# A minibinder against bacterial peptide deformylase

The binder covers a patch of peptide deformylase where helices, strands and loops meet, mixing hydrophobic side chains with charged ones, many of them basic. It has 69 residues and forms two helices joined by a loop.

Target sequence: MALLKIARMGNPILRKIAEAVPLAEIETPAFQSFIDDLVDTMRDGDGLGLAAPQVHVSKQVVVVESIENERYPDAPSIGLLVLVNPVFKYMSKETRYGWEGCLSVDNLRGKVTRSRAVKLEALDRYGKKMLLDWEGFPAVILQHETDHLRGTLFVDRMKDMTTLCHLEEFSRYWVRKESDDEEDVV

Starting binder: MTDEEIFKVFQKAKIEFFEAYDEKLEEYSEEGESDSDELKELYEKYNKFVKENKKDYDRYMELLKEMLR

Predicted starting complex, target first:
Amino acid sequence: MALLKIARMGNPILRKIAEAVPLAEIETPAFQSFIDDLVDTMRDGDGLGLAAPQVHVSKQVVVVESIENERYPDAPSIGLLVLVNPVFKYMSKETRYGWEGCLSVDNLRGKVTRSRAVKLEALDRYGKKMLLDWEGFPAVILQHETDHLRGTLFVDRMKDMTTLCHLEEFSRYWVRKESDDEEDVV
Amino acid sequence: MTDEEIFKVFQKAKIEFFEAYDEKLEEYSEEGESDSDELKELYEKYNKFVKENKKDYDRYMELLKEMLR
């Protein structure tokens, strides 16, 4: 088990278009060990997702995990998922506008418009086909994480740059901890 | 190629990829489900281009790194 270094915004690796993972590579012990390290790194940073480019590996691998907590009271619990070679099959025209953050964009938050619902095809960590049909907060996570595979950070999608703020200021002025109208944070 | 030509070539390729990808996603949102193979093909086309031009692409990445220093 090893914690991987997180690439920070400005590192060119975050701007590459990732390569697909060959099926033969998926079955290797090295790939499975990498997946374990990626998951450990996501959890260590308290992230809801992490993409391989964020740890200096320009391959189409994403891990996501959303556990119910006070910060995201309306988000469904999503157990650990590993997505290999993900591609969208559907993205809704209806959108939502919500707060996002990223382990590669240290201590910053901003509001981003995303599709409200998506269907995504991928392989699991063992190369088995899976289809995700998600909406709301989970759909935002999928869009955020797969953007990394196309060299895209959430700040690239922001329309109102006045919502870009430090985490401490976000917590003080923007979070409505007990509101039913609370916007999600990725 | 010169450094300027290298920069223009790979920036153009990246922009063309993003435009094609976004256009395809727009079609998905307007027409319902579509075949995911088209998005996979866009990735493959771009990465094949990079692989076939690896020497110049490596220089392109060096140029980007120098710009960020």

All structures and binding effects here are computed, and none has been tested experimentally. Each design makes one or more swaps in the running best, initially the starting binder, and is compared with it.

## 1. N47H

N47H, in the second helix, is disfavored by the calculation. Binder N47 hydrogen-bonds to the backbone of target A18 and lies against target E19. Histidine can also donate a hydrogen bond, but this variant has no reliable docked position, leaving the cause unclear. The swap is dropped.

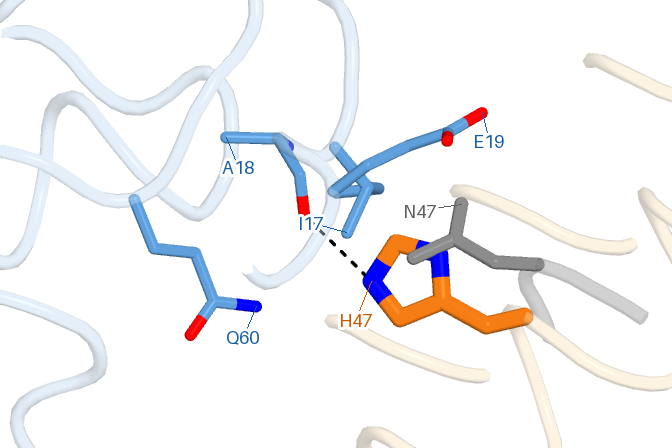
N47H beside target I17, A18, E19 and Q60, with the old side chain gray, the new one orange and target residues blue. These views use one predicted model apiece and draw its polar contacts as dashes; the text goes by what most predictions agree on, which may be fewer bonds.

## 2. Y57M

Y57M reduces predicted binding. The tyrosine, in the second helix, rests against target K16, and with methionine the complex cannot be modeled with confidence. A flat ring may support the lysine's long side chain better than a flexible one does. Y57 stays.

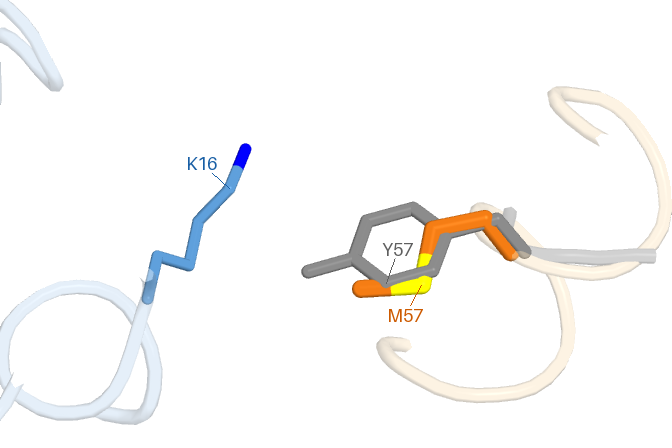
Y57M near target K16, with the variant laid onto the earlier design's pose.

## 3. K14L

K14L is inferior by the score and is set aside. From the first helix, the lysine hydrogen-bonds to the backbone of target R15. Leucine's side chain cannot make that bond, which may be why the binder's placement becomes uncertain.

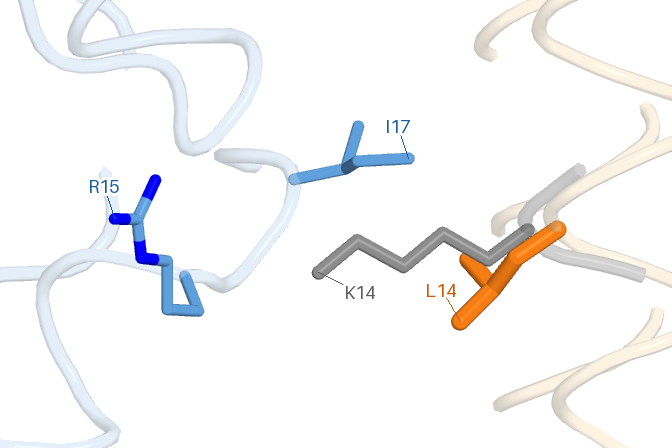
K14L near target R15 and I17, superimposed on the earlier design's pose.

## 4. Y46F

The calculation disfavors Y46F. Binder Y46, in the second helix, sits against target I17. Phenylalanine keeps the ring, yet no dependable pose emerges. The missing hydroxyl had no hydrogen bond to the target, so the contacts do not explain the result. Tyrosine is retained.

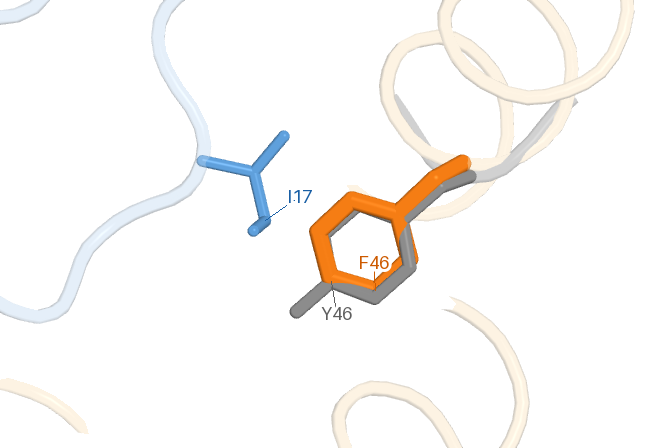
Y46F beside target I17.

## 5. K40W

With K40W, predicted binding is reduced. This second-helix lysine lies along target V87 and forms a salt bridge with target E121. Tryptophan removes the charge and adds rigid bulk, either of which could account for the poorly defined complex. K40 remains.

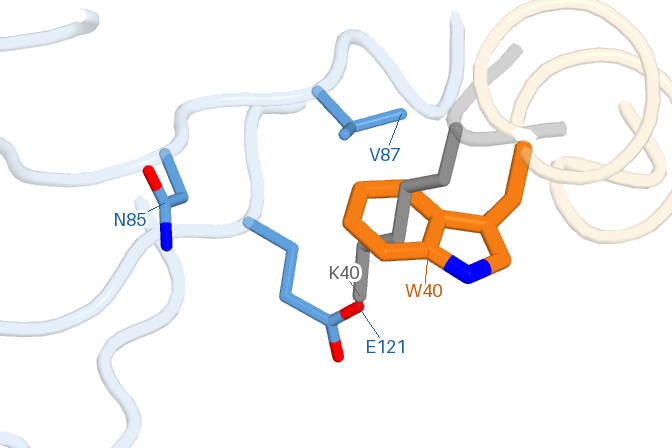
K40W with target N85, V87 and E121.

## 6. L39N

L39N is disfavored by the calculation and is discarded. The leucine, early in the second helix, nestles against target V87 and F88. A shorter, polar asparagine is probably a poor partner for these hydrophobic residues, and the model finds no convincing way to dock the variant.

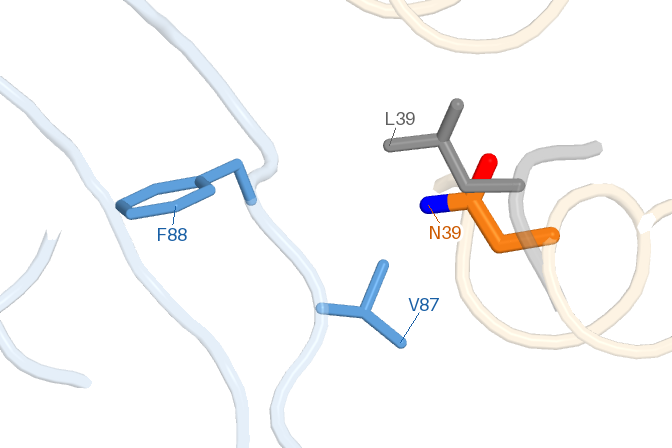
L39N beside target V87 and F88.

## 7. Y21R/L68D

The pair Y21R/L68D is inferior by the score. Binder Y21, in the first helix, both leans on and hydrogen-bonds to target R150, while binder L68, near the C-terminus, covers target P12. The swaps bring a positive charge toward an arginine and a negative one toward a nonpolar ring. Either could explain why the pose is unresolved, and neither is kept.

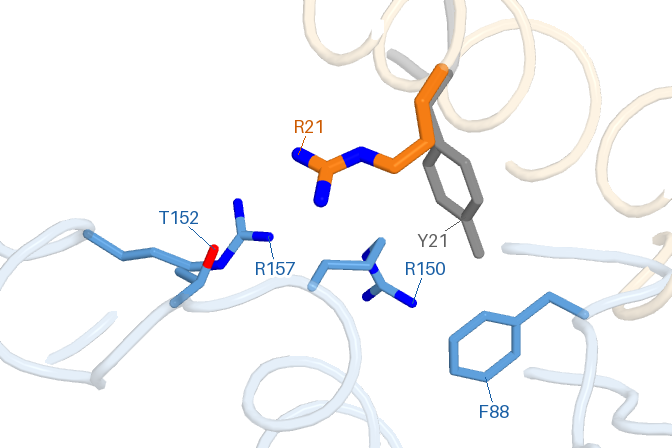
Y21R near target F88, R150, T152 and R157, overlaid on the earlier design's pose.

## 8. Y46W

Y46W lowers predicted binding. A larger ring replaces the tyrosine against target I17, and the docking is again unreliable. Since phenylalanine also fares worse, this position seems to need tyrosine's particular shape or polarity beyond simple aromatic character. The running best is still the starting binder.

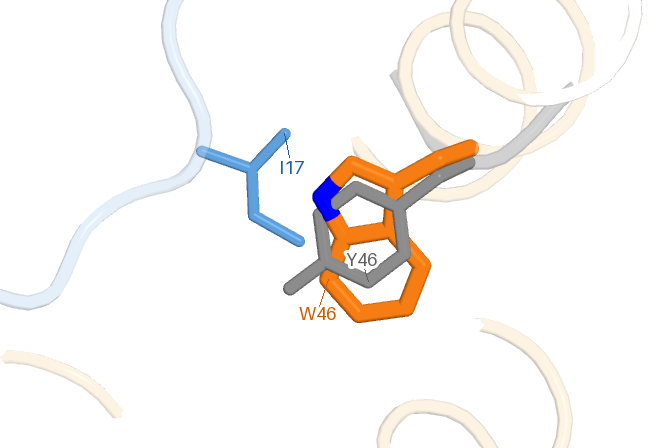
Y46W near target I17, placed on the earlier design's pose.

## 9. S34G

S34G is far superior by the score. This loop residue makes a backbone-to-backbone hydrogen bond with target K89, both as serine and as glycine. Elsewhere, binder E30 loses its salt bridge with target K93, and binder E33 stops resting on target K119. These losses do not explain the gain, but glycine's conformational freedom may let the loop meet the target strand with less strain. This design becomes the running best.

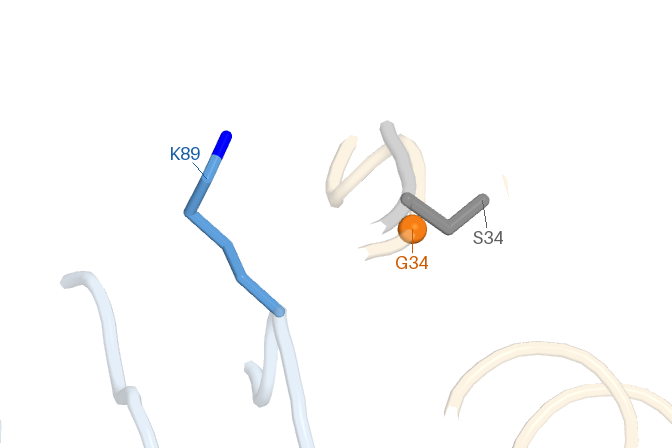
S34G beside target K89.

## 10. G32E/L64I

Predicted binding is greatly reduced by G32E/L64I. In the binder's loop, G32 only grazes target Y90, and glutamate finds no lasting partner. In the second helix, L64 sits firmly on target P12, which isoleucine hardly reaches. Binder S29 also loses its hydrogen bond to the backbone of target M91, and binder L39 leaves target F88. A stiffer loop or looser packing could be responsible, and both swaps are dropped.

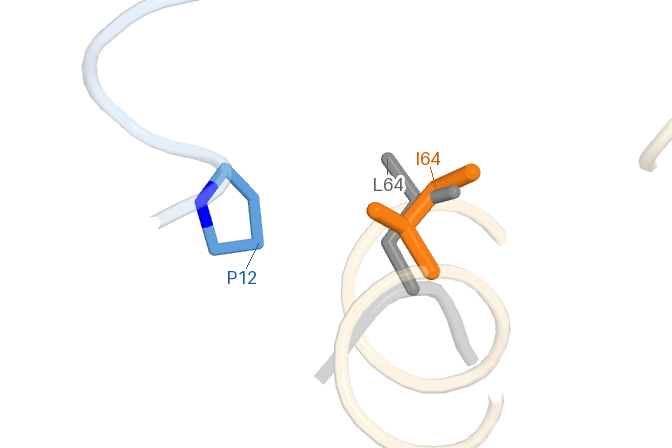
L64I beside target P12.

## 11. M61A

M61A is strongly disfavored by the calculation. The methionine reaches from the second helix to target P12 and K16. Alanine holds no steady contact, and nearby binder L64 also comes off P12. The long side chain probably anchors this end of the helix, and it stays.

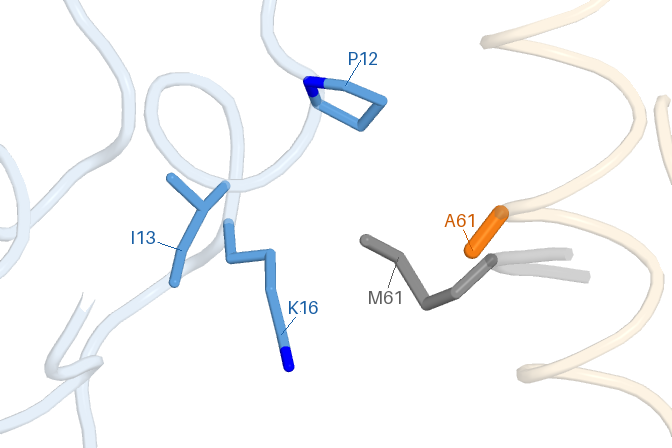
M61A with target P12, I13 and K16.

## 12. F17M

F17M is far inferior by the score. The first-helix phenylalanine lies against target I17 and R150, whereas the methionine variant has no trustworthy pose. An aromatic face can suit both a hydrocarbon side chain and an arginine, and methionine may be too narrow and mobile to replace it. F17 is retained.

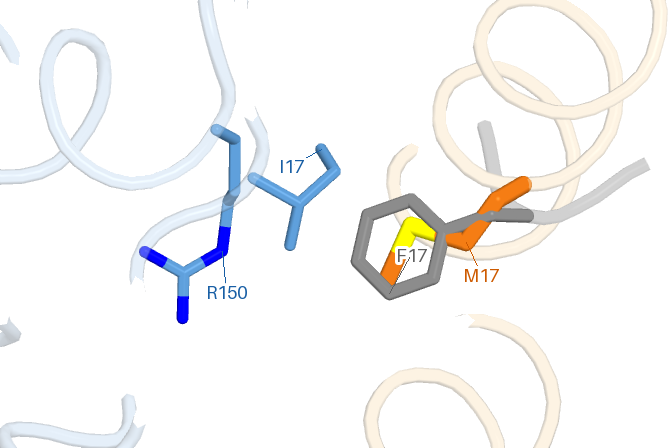
F17M beside target I17 and R150.

## 13. F18L

F18L improves predicted binding. In the running best, this first-helix phenylalanine presses on target I17 and R150, while leucine only brushes them and target T152. Binder K14 now packs against target I17 and binder Y43 gains a hydrogen bond to target R150, although binder L68 loses target P12. The smaller side chain may give its neighbors room to settle. The swap joins S34G in the running best.

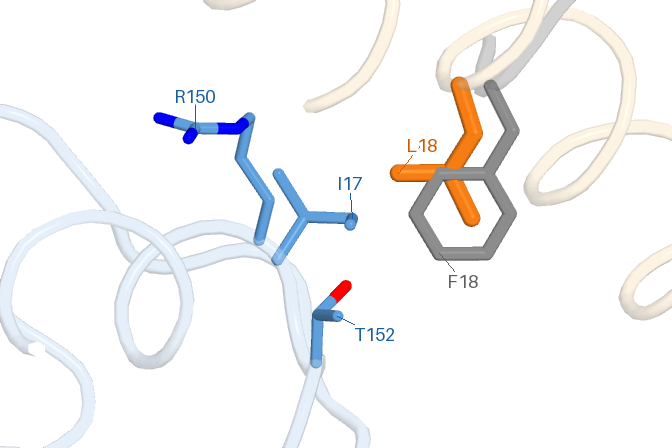
F18L with target I17, R150 and T152.

## 14. E44K/N47H

The calculation favors E44K/N47H, and both second-helix swaps are carried forward. Binder position 44 has no persistent target contact with either side chain. H47 keeps the asparagine's contacts with target A18 and E19, and adds packing and a backbone hydrogen bond at target I17. Binder L68 also returns to target P12.

The histidine's new contacts are a plausible benefit, yet N47H alone is disfavored in the starting binder. The difference could come from K44, from the intervening S34G and F18L, or from their combination, so neither swap can take sole credit.

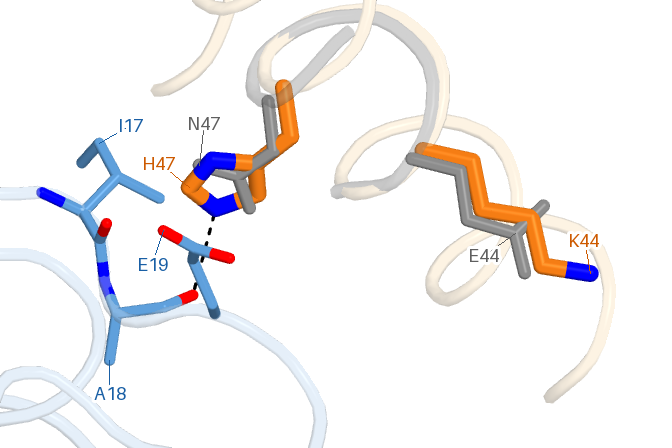
E44K/N47H with target I17, A18 and E19.

## 15. G34L

G34L sharply reduces predicted binding. Leucine keeps the loop's backbone hydrogen bond with target K89 and adds packing on target F88, K89 and Y90, while binder D22 gains a salt bridge with target R157. However, binder Y28 comes away from target F88 and K89, and binder S29 loses its bond to the backbone of target M91. The added bulk appears to displace the end of the first helix. Glycine, which also outperforms serine here, stays.

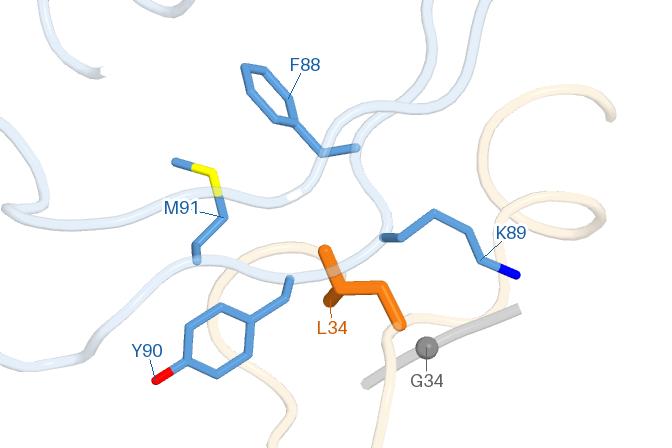
G34L with target F88, K89, Y90 and M91.

## 16. Y21F/L25F

Y21F/L25F, in the first helix, is much inferior by the score. Binder F21 still rests on target R150 but lacks the hydroxyl that hydrogen-bonded to it. Binder F25 touches target F88 and M91, as leucine did. Meanwhile, binder Y28 and L39 both lose target F88, and binder Y43 loses its hydrogen bond to target R150. The missing hydroxyl, crowding by the larger ring at 25, or both may be responsible. Neither swap is kept.

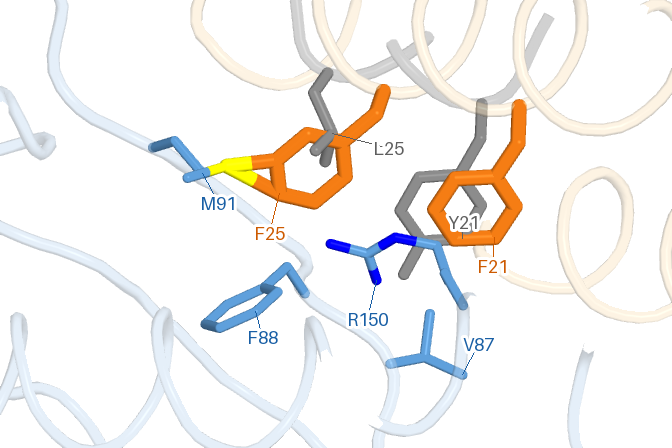
Y21F/L25F with target V87, F88, M91 and R150.

## What this target wants from a binder

The best design overall is design 14, carrying F18L/S34G/E44K/N47H. It is far superior to the start by the score, and its interface is modeled with confidence.

Final binder: MTDEEIFKVFQKAKIEFLEAYDEKLEEYSEEGEGDSDELKELYKKYHKFVKENKKDYDRYMELLKEMLR

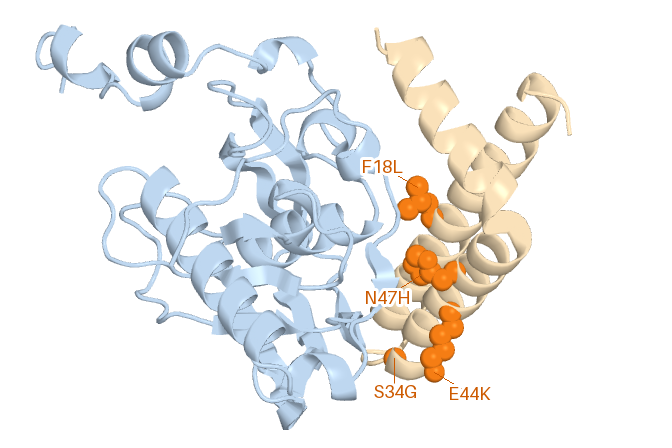
The whole final complex, with the target pale blue, the binder pale orange and side chains that differ from the start as orange spheres.

Around target I17 and R150, the predictions favor aromatic residues at binder F17, Y21, Y43 and Y46, with a smaller leucine at 18. The hydroxyls of Y21 and Y43 bond to the arginine. Binder K14 and H47 bond to the nearby target backbone, though histidine is favored only alongside the other retained swaps.

Along the target strand from V87 to M91, the predictions favor glycine at binder 34, hydrophobic L39 and positively charged K40, with L25 and Y28 completing the packing. At target P12 and K16, they favor an aromatic Y57 and a long hydrophobic M61, flanked by L64 and L68.

The calculations argue against shortening the hydrophobic anchors, making them polar, replacing their rings with methionine, or removing side chains that hydrogen-bond to the target. They also disfavor bulk at loop position 34, where extra contacts come at the expense of those made by its neighbors.